# Side-chain swaps in a minibinder for dihydroneopterin aldolase

The target is dihydroneopterin aldolase from Gallionellaceae.

Target sequence: MPHVQRHEGIKLFAIIGVYEWEREAVRPLVFDVQLASERPLDLDRVEVAGRLSDWLIPCRYRLLEAQAEYLAQCMFRHWACSRVVLGIEKPGALGELARVGIRIARTR

Starting binder sequence: GSIEFIIIPNLSTPGFAANLQKLLNLIRNMPEDELRRLVVSFDPLEGATDEEIVEKFLEAQKPKSPEEAERLRKEFIEFLQGIREILEAVQ

This is the structural model for those sequences.
């Protein structure tokens, strides 16, 4: 049976967007990560958030989709996981009603 | 691998039940091409069953009686059905 760990609500900052003003400063994003593996991964929320933060440093993507693909590949290269589900959400777009964003799922 | 645009209702927010109809109406009024690419998800990651989602909603709403819990459960199920009908209509 695969081991699954979930880390929800990781708030980090990145350059994202097509407009010039979006590219001049980092923006808050919320990351949700699920990792599946054949063996237990010795990861906690702090380590997951730290790696995401490091991988985001060079990111200058225009589209959330491209950023998500890059991060999923980083996870496969760095961790012995077989499947990743990644959600990236933009805070505040629908106020208190809901969070809005994208979700991808990838298998190694 | 697929990419989904998602709306994740704030199930963990106390009092979210009062916002069910507002969110349903917001989704109903979205352009059809946006609706075709939309997933309304109650779990930002995969794996939650309908039963787990209903229980998560009820835990966050903290009903004061079995009668209130049953009413909230029915309201939430109707909300889920409403979402489903909207998304199926644009397939």
């Amino acid at each position: 049976m695969p081991h699954v760990q979930r880390h929800e609500g990781i708030k980090l900052f990145a350059i994202i967007g097509v407009y010039e003003w979006e590219r001049e400063a980092v923006r808050p994003l919320v990351f949700d990560v699920q990792l599946a593996s054949e063996r237990p991964l010795d990861l906690d929320r702090v380590e997951v958030a730290g790696r995401l933060s490091d991988w985001l440093i060079p990111c200058r993507y225009r589209l959330l989709e491209a950023q998500a693909e890059y991060l999923a590949q980083c996870m496969f290269r760095h961790w012995a996981c077989s499947r990743v589900v990644l959600g990236i959400e933009k805070p505040g777009a629908l106020g208190e009603l809901a969070r809005v964003g994208i979700r991808i799922a990838r298998t190694r | 691998g697929s990419i989904e645009f998602i709306i994740i209702p704030n199930l963990s927010t106390p009092g979210f039940a009062a916002n069910l109809q507002k969110l349903l109406n917001l989704i109903r009024n979205m352009p059809e091409d946006e609706l075709r690419r939309l997933v309304v998800s109650f779990d930002p990651l995969e794996g939650a069953t309908d039963e787990e989602i209903v229980e998560k909603f009820l835990e966050a709403q903290k009903p004061k009686s079995p009668e209130e819990a049953e009413r909230l459960r029915k309201e939430f199920i109707e909300f889920l059905q409403g979402i489903r009908e909207i998304l199926e209509a644009v397939q």

All structures and outcomes here are computed predictions, with nothing measured in a laboratory.

## Design 1: E4T

The swap E4T is computed to be unfavorable, so the starting binder remains the reference, the best design so far. Position 4 lies in the binder's first strand, where either residue forms a backbone hydrogen bond with target R103. Only glutamate adds a salt bridge to that arginine, and its loss probably explains the cost in this background.

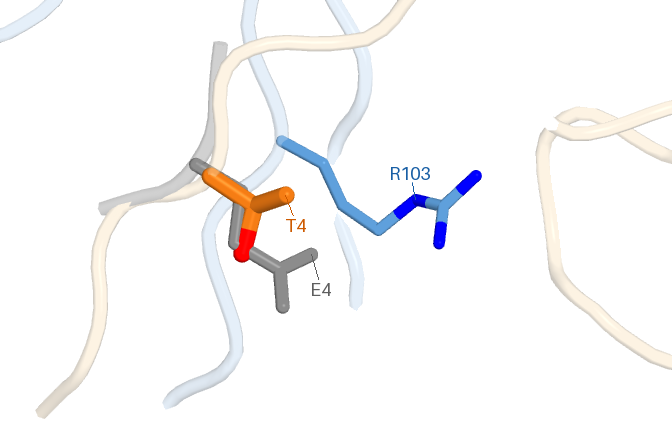
E4T beside target R103, with the old side chain gray, the new one orange and the target blue. In every panel, a dashed line is a polar contact in that particular model; a bond that most other predictions lack is treated as absent in the text.

## Design 2: I6W

I6W is computed to be strongly favorable and gives the new reference. In the first strand, isoleucine rests against target G101, I102 and R103. Tryptophan keeps the backbone bond to G101 and spreads across target E89 and R99 through I102. Binder S2 also gains a backbone bond with target A105. The broad indole surface appears to outweigh the loss of two salt bridges, from binder E4 to target R103 and binder D43 to target R6.

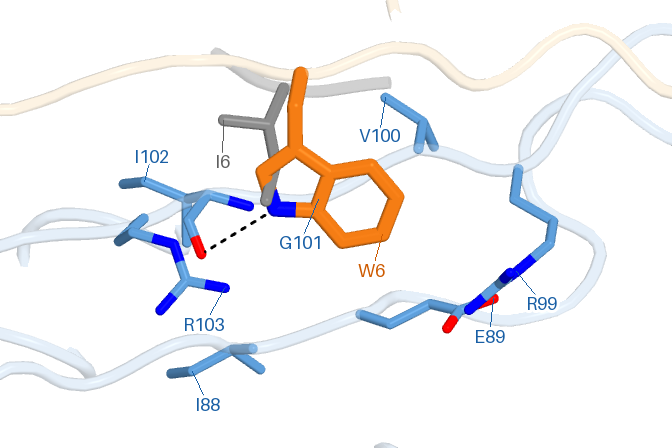
I6W with target I88, E89 and R99 through R103.

## Design 3: I3L and F5M

Together, I3L and F5M are computed to be neutral, and neither is kept. Leucine at strand position 3 retains target E65 and I104 but loses I102. Methionine gives up the phenylalanine's contact with target E65 and only grazes G101 and I102. Binder E4 regains its salt bridge with target R103, which may offset the thinner packing.

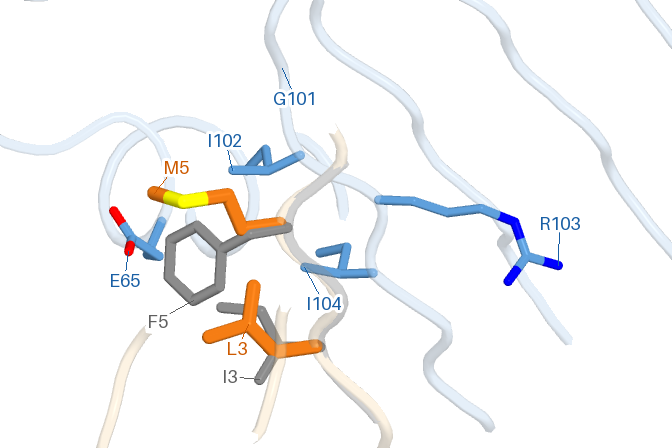
I3L and F5M with target E65 and G101 through I104.

## Design 4: K22F and L26V

The pair K22F and L26V is computed to be favorable, and both enter the reference. In the binder's first helix, phenylalanine replaces a charged side chain against target L97. Valine settles against target L94, whereas the old leucine only brushed L97. A better hydrophobic match is plausible, although binder I8 and N10 lose some packing and neither swap can be credited alone.

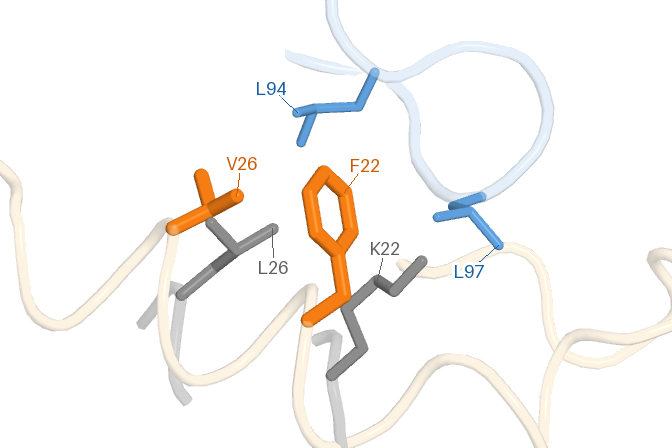
K22F and L26V with target L94 and L97.

## Design 5: T13A

T13A is computed to make little difference, so threonine stays. This binder loop residue touches target E96 and hydrogen-bonds to its backbone. Alanine has no hydroxyl and loses the bond, but it contacts both E96 and L97, perhaps an even trade.

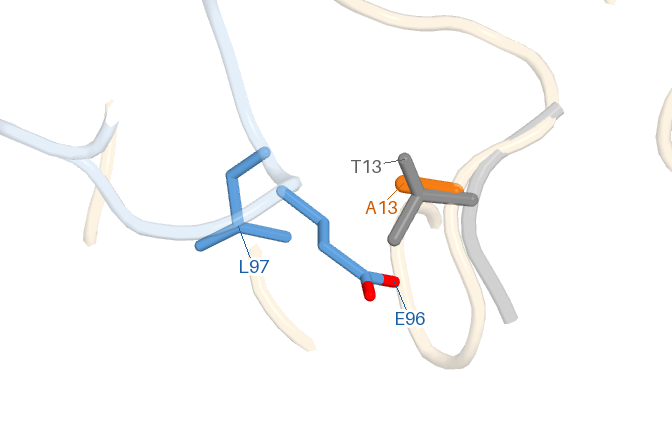
T13A beside target E96 and L97.

## Design 6: E4W and F16W

Combining E4W with F16W is computed to be strongly unfavorable, and the reference stands. Binder W4 keeps the backbone bond to target R103. In the first helix, W16 turns a faint contact with target L97 into a hydrogen bond to its backbone. Binder I8 and N10 gain packing, while T13 loses its hold on target E96. These mixed changes do not readily explain so large a penalty.

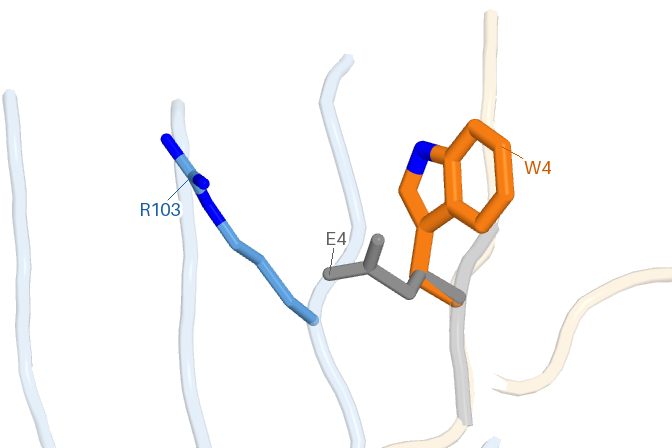
E4W beside target R103.

## Design 7: I3L and E34Q

I3L with E34Q is computed to be favorable, and both are carried forward. Binder L3 again contacts target E65 and I104 without I102. In the second helix, glutamine removes a negative charge close to target E65 and leaves only a glancing contact. Relief of repulsion is a reasonable explanation, though neither swap is tested alone.

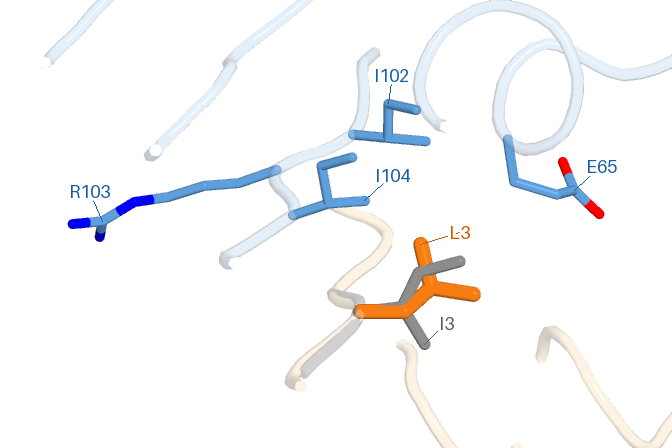
I3L with target E65 and I102 through I104.

## Design 8: E4Y and N19L

The design with E4Y and N19L is computed to be strongly unfavorable and is set aside. In the reference, binder E4 pairs with the backbone of target R103, and N19 in the first helix lies against target L97. The variant cannot be placed reliably on the target, so its contacts offer no explanation.

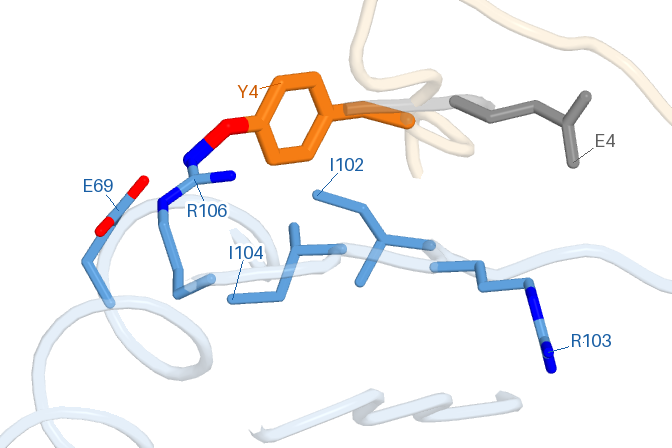
E4Y with target E69, I102, R103, I104 and R106.

## Design 9: V26Y

V26Y is computed to be neutral, leaving valine in the reference. Both side chains reach from the first helix to target L94. The larger ring finds no additional partner, suggesting that a small nonpolar group is enough here.

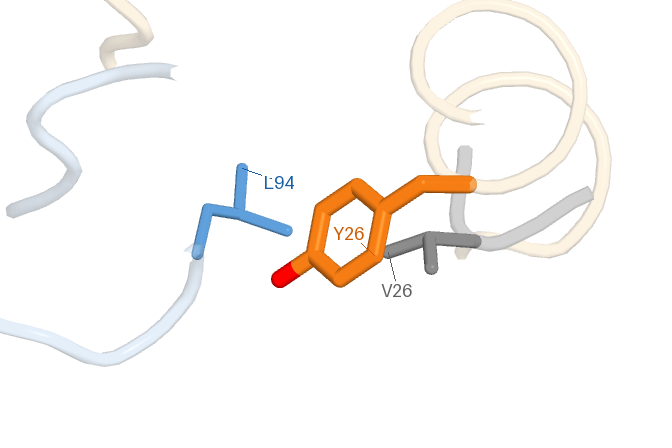
V26Y beside target L94.

## Design 10: I8P

I8P is computed to be strongly unfavorable and is not kept. Binder I8 forms a backbone hydrogen bond with target R99. Proline lacks an amide hydrogen and restricts the backbone, so it may disrupt strand pairing. The prediction yields no dependable arrangement of the complex in which to check this.

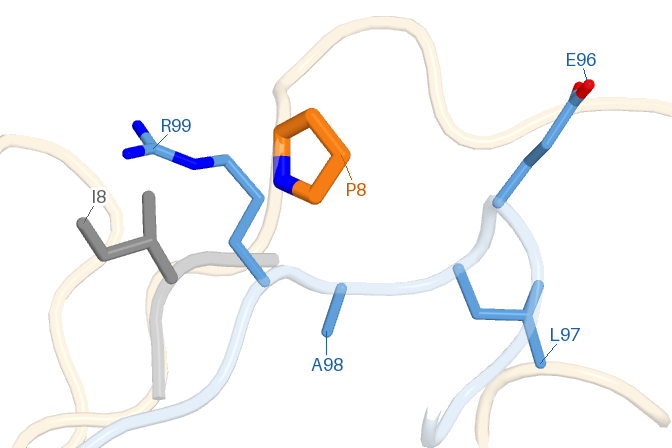
I8P laid onto the reference's pose, with target E96 through R99.

## Design 11: N10Q and V26F

The joint effect of N10Q and V26F is computed to be negligible, and the reference is unchanged. In the binder loop, glutamine keeps the backbone bond with target L97 and exchanges a hydrogen bond to E96 for packing along L97, A98 and R99. Binder F26 meets target L94, as valine does. The gains and losses seem to balance.

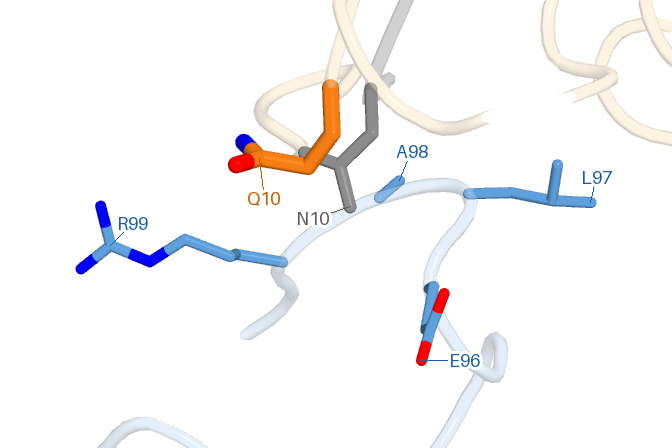
N10Q with target E96 through R99.

## Design 12: L3Y and P9D

L3Y plus P9D is computed to be strongly unfavorable, so both are dropped. Near opposite ends of the reference's first strand, L3 contacts target E65 and I104, while P9 skims target L97 and A98. Added bulk or a new charge could interfere, but the variant's placement is too uncertain to tell.

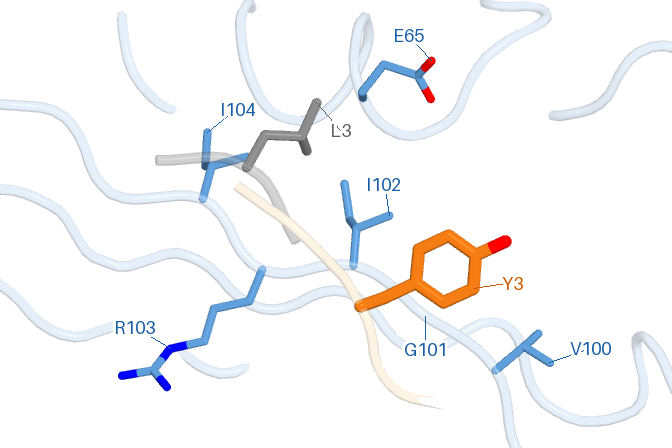
L3Y laid onto the reference's pose, with target E65 and V100 through I104.

## Design 13: L3S and L23Y

Pairing L3S with L23Y is computed to be strongly unfavorable, and both leucines stay. Serine trades packing against target E65 and I104 for a hydrogen bond to R106. In the first helix, Y23 presses against target L97 and A98 and bonds to the L97 backbone, where leucine made only light contacts. Binder R37 gains a salt bridge to target E65, but binder V26 loses target L94. The new polar contacts may be poor compensation for lost hydrophobic ones.

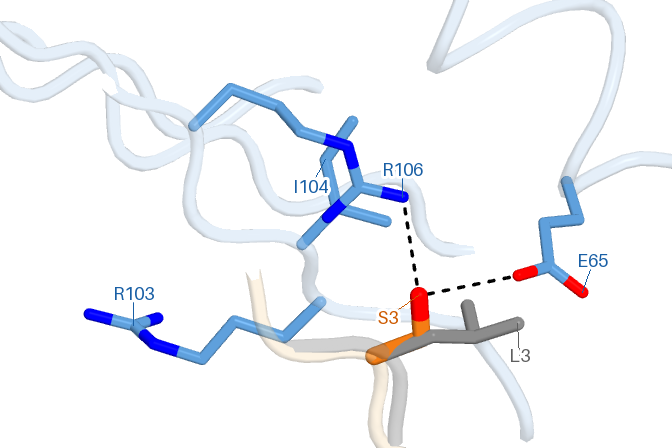
L3S with target E65, R103, I104 and R106.

## Design 14: E4R

The charge reversal E4R is computed to be neutral and is not adopted. The backbone bond with target R103 persists. Glutamate's salt bridge to that residue already disappeared with I6W, which may be why its charge is dispensable here although E4T is costly in the starting binder.

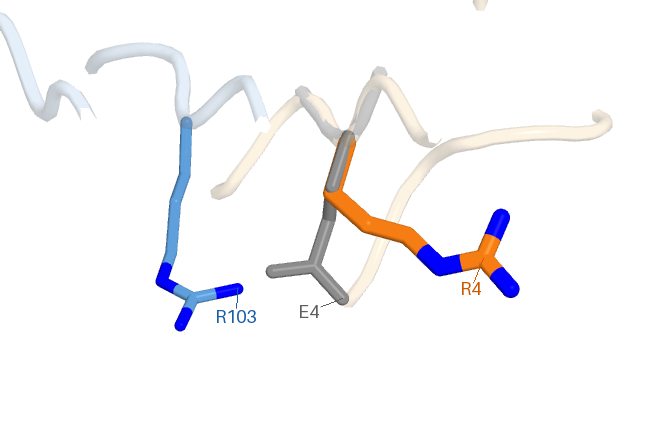
E4R beside target R103.

## Design 15: I8W and Q34P

I8W and Q34P together are computed to be strongly unfavorable, and the reference holds. Binder W8 keeps the backbone bond to target R99 and adds packing there, while P34 loses glutamine's slight contact with target E65. Other binder residues gain contacts, so the interface does not explain the result. Proline may destabilize the second helix, but its effect is not isolated.

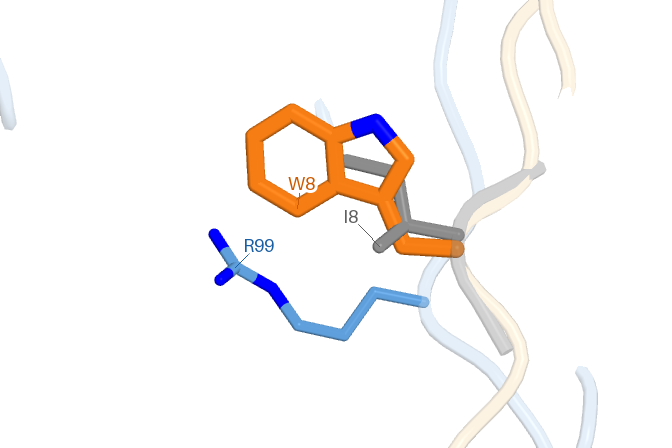
I8W beside target R99.

## Design 16: S2Q and T13K

S2Q with T13K is computed to change little, and neither is retained. Binder Q2 preserves the bonds to target A105 and R106, probably because they use its backbone. In the loop, K13 loses threonine's hydrogen bond but lies against target E96 and L97, much as alanine does.

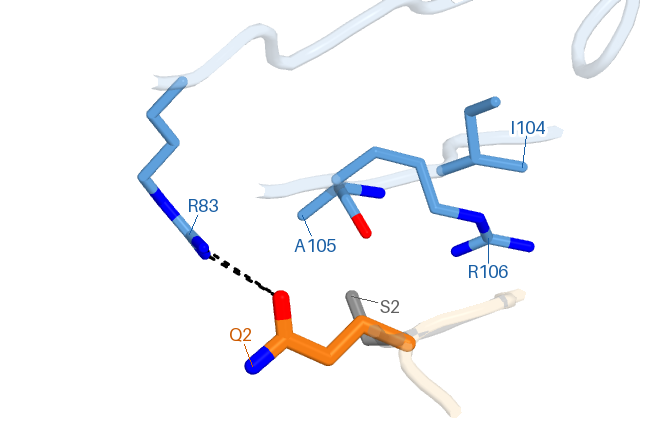
S2Q with target R83 and I104 through R106.

## Design 17: F5S and L23F

The combination of F5S and L23F is computed to be unfavorable and is discarded. Binder F5 sits against target E65 and I102, which the small, polar serine scarcely reaches. F23 makes fuller contact with target L97 and A98 than leucine does, but this gain on the helix may not repay the loss on the strand.

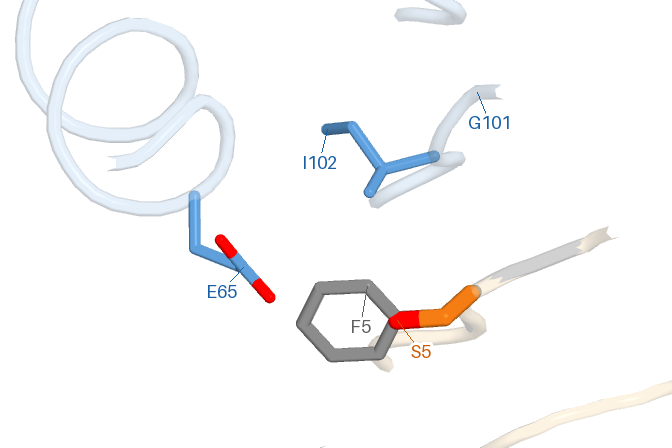
F5S with target E65, G101 and I102.

## Design 18: L3Y and W6R

L3Y with W6R is computed to be unfavorable, so the reference remains. Binder Y3 keeps target E65 and shifts from I104 to I102. Arginine at position 6 retains the backbone bond to target G101, but gives up tryptophan's broad coverage and brings positive charge beside target R103. Binder S2 also loses its bond to target A105. Reduced packing and repulsion could both contribute.

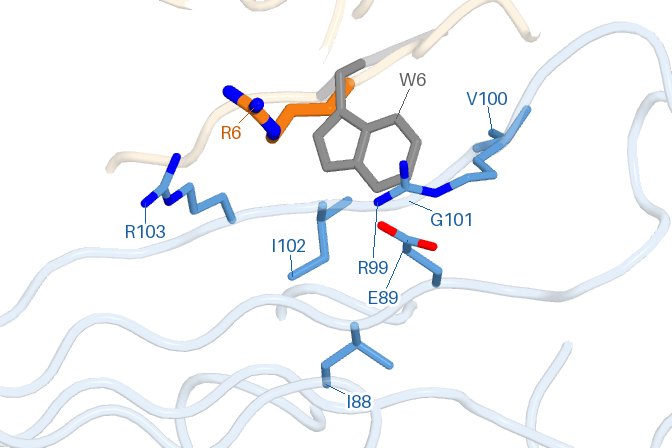
W6R with target I88, E89 and R99 through R103.

## What the predictions favor

The best design overall is design 7, which carries I3L, I6W, K22F, L26V and E34Q. Relative to the start, this set is computed to be strongly favorable, and its interface is predicted with confidence.

Final binder sequence: GSLEFWIIPNLSTPGFAANLQFLLNVIRNMPEDQLRRLVVSFDPLEGATDEEIVEKFLEAQKPKSPEEAERLRKEFIEFLQGIREILEAVQ

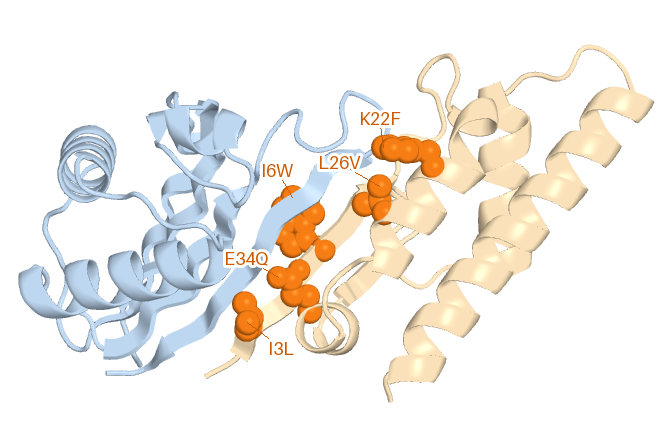
The final complex, with the target pale blue, the binder pale orange and side chains that differ from the start as orange spheres.

The predictions favor a binder strand whose positions 2, 4, 6 and 8 pair through the backbone with target A105, R103, G101 and R99. The clearest side-chain preference is tryptophan at position 6, covering target E89 and R99 through I102. Nonpolar residues complete the strand: L3 against target E65 and I104, F5 against E65 and I102, and I7 against V100.

The target loop appears to suit hydrophobic partners on the binder's first helix, with F22 against target L97 and valine or an aromatic residue at 26 against target L94. Binder N10 and T13 hydrogen-bond to that loop, though packing seems able to substitute. Near target E65, the favored design has neutral glutamine at binder position 34.

The predictions argue against proline at binder position 8. With less certainty, because the swaps come in pairs, they also disfavor proline at 34, serine at 3 or 5, aromatic residues at 3, 4 or 23, and arginine at 6 beside target R103.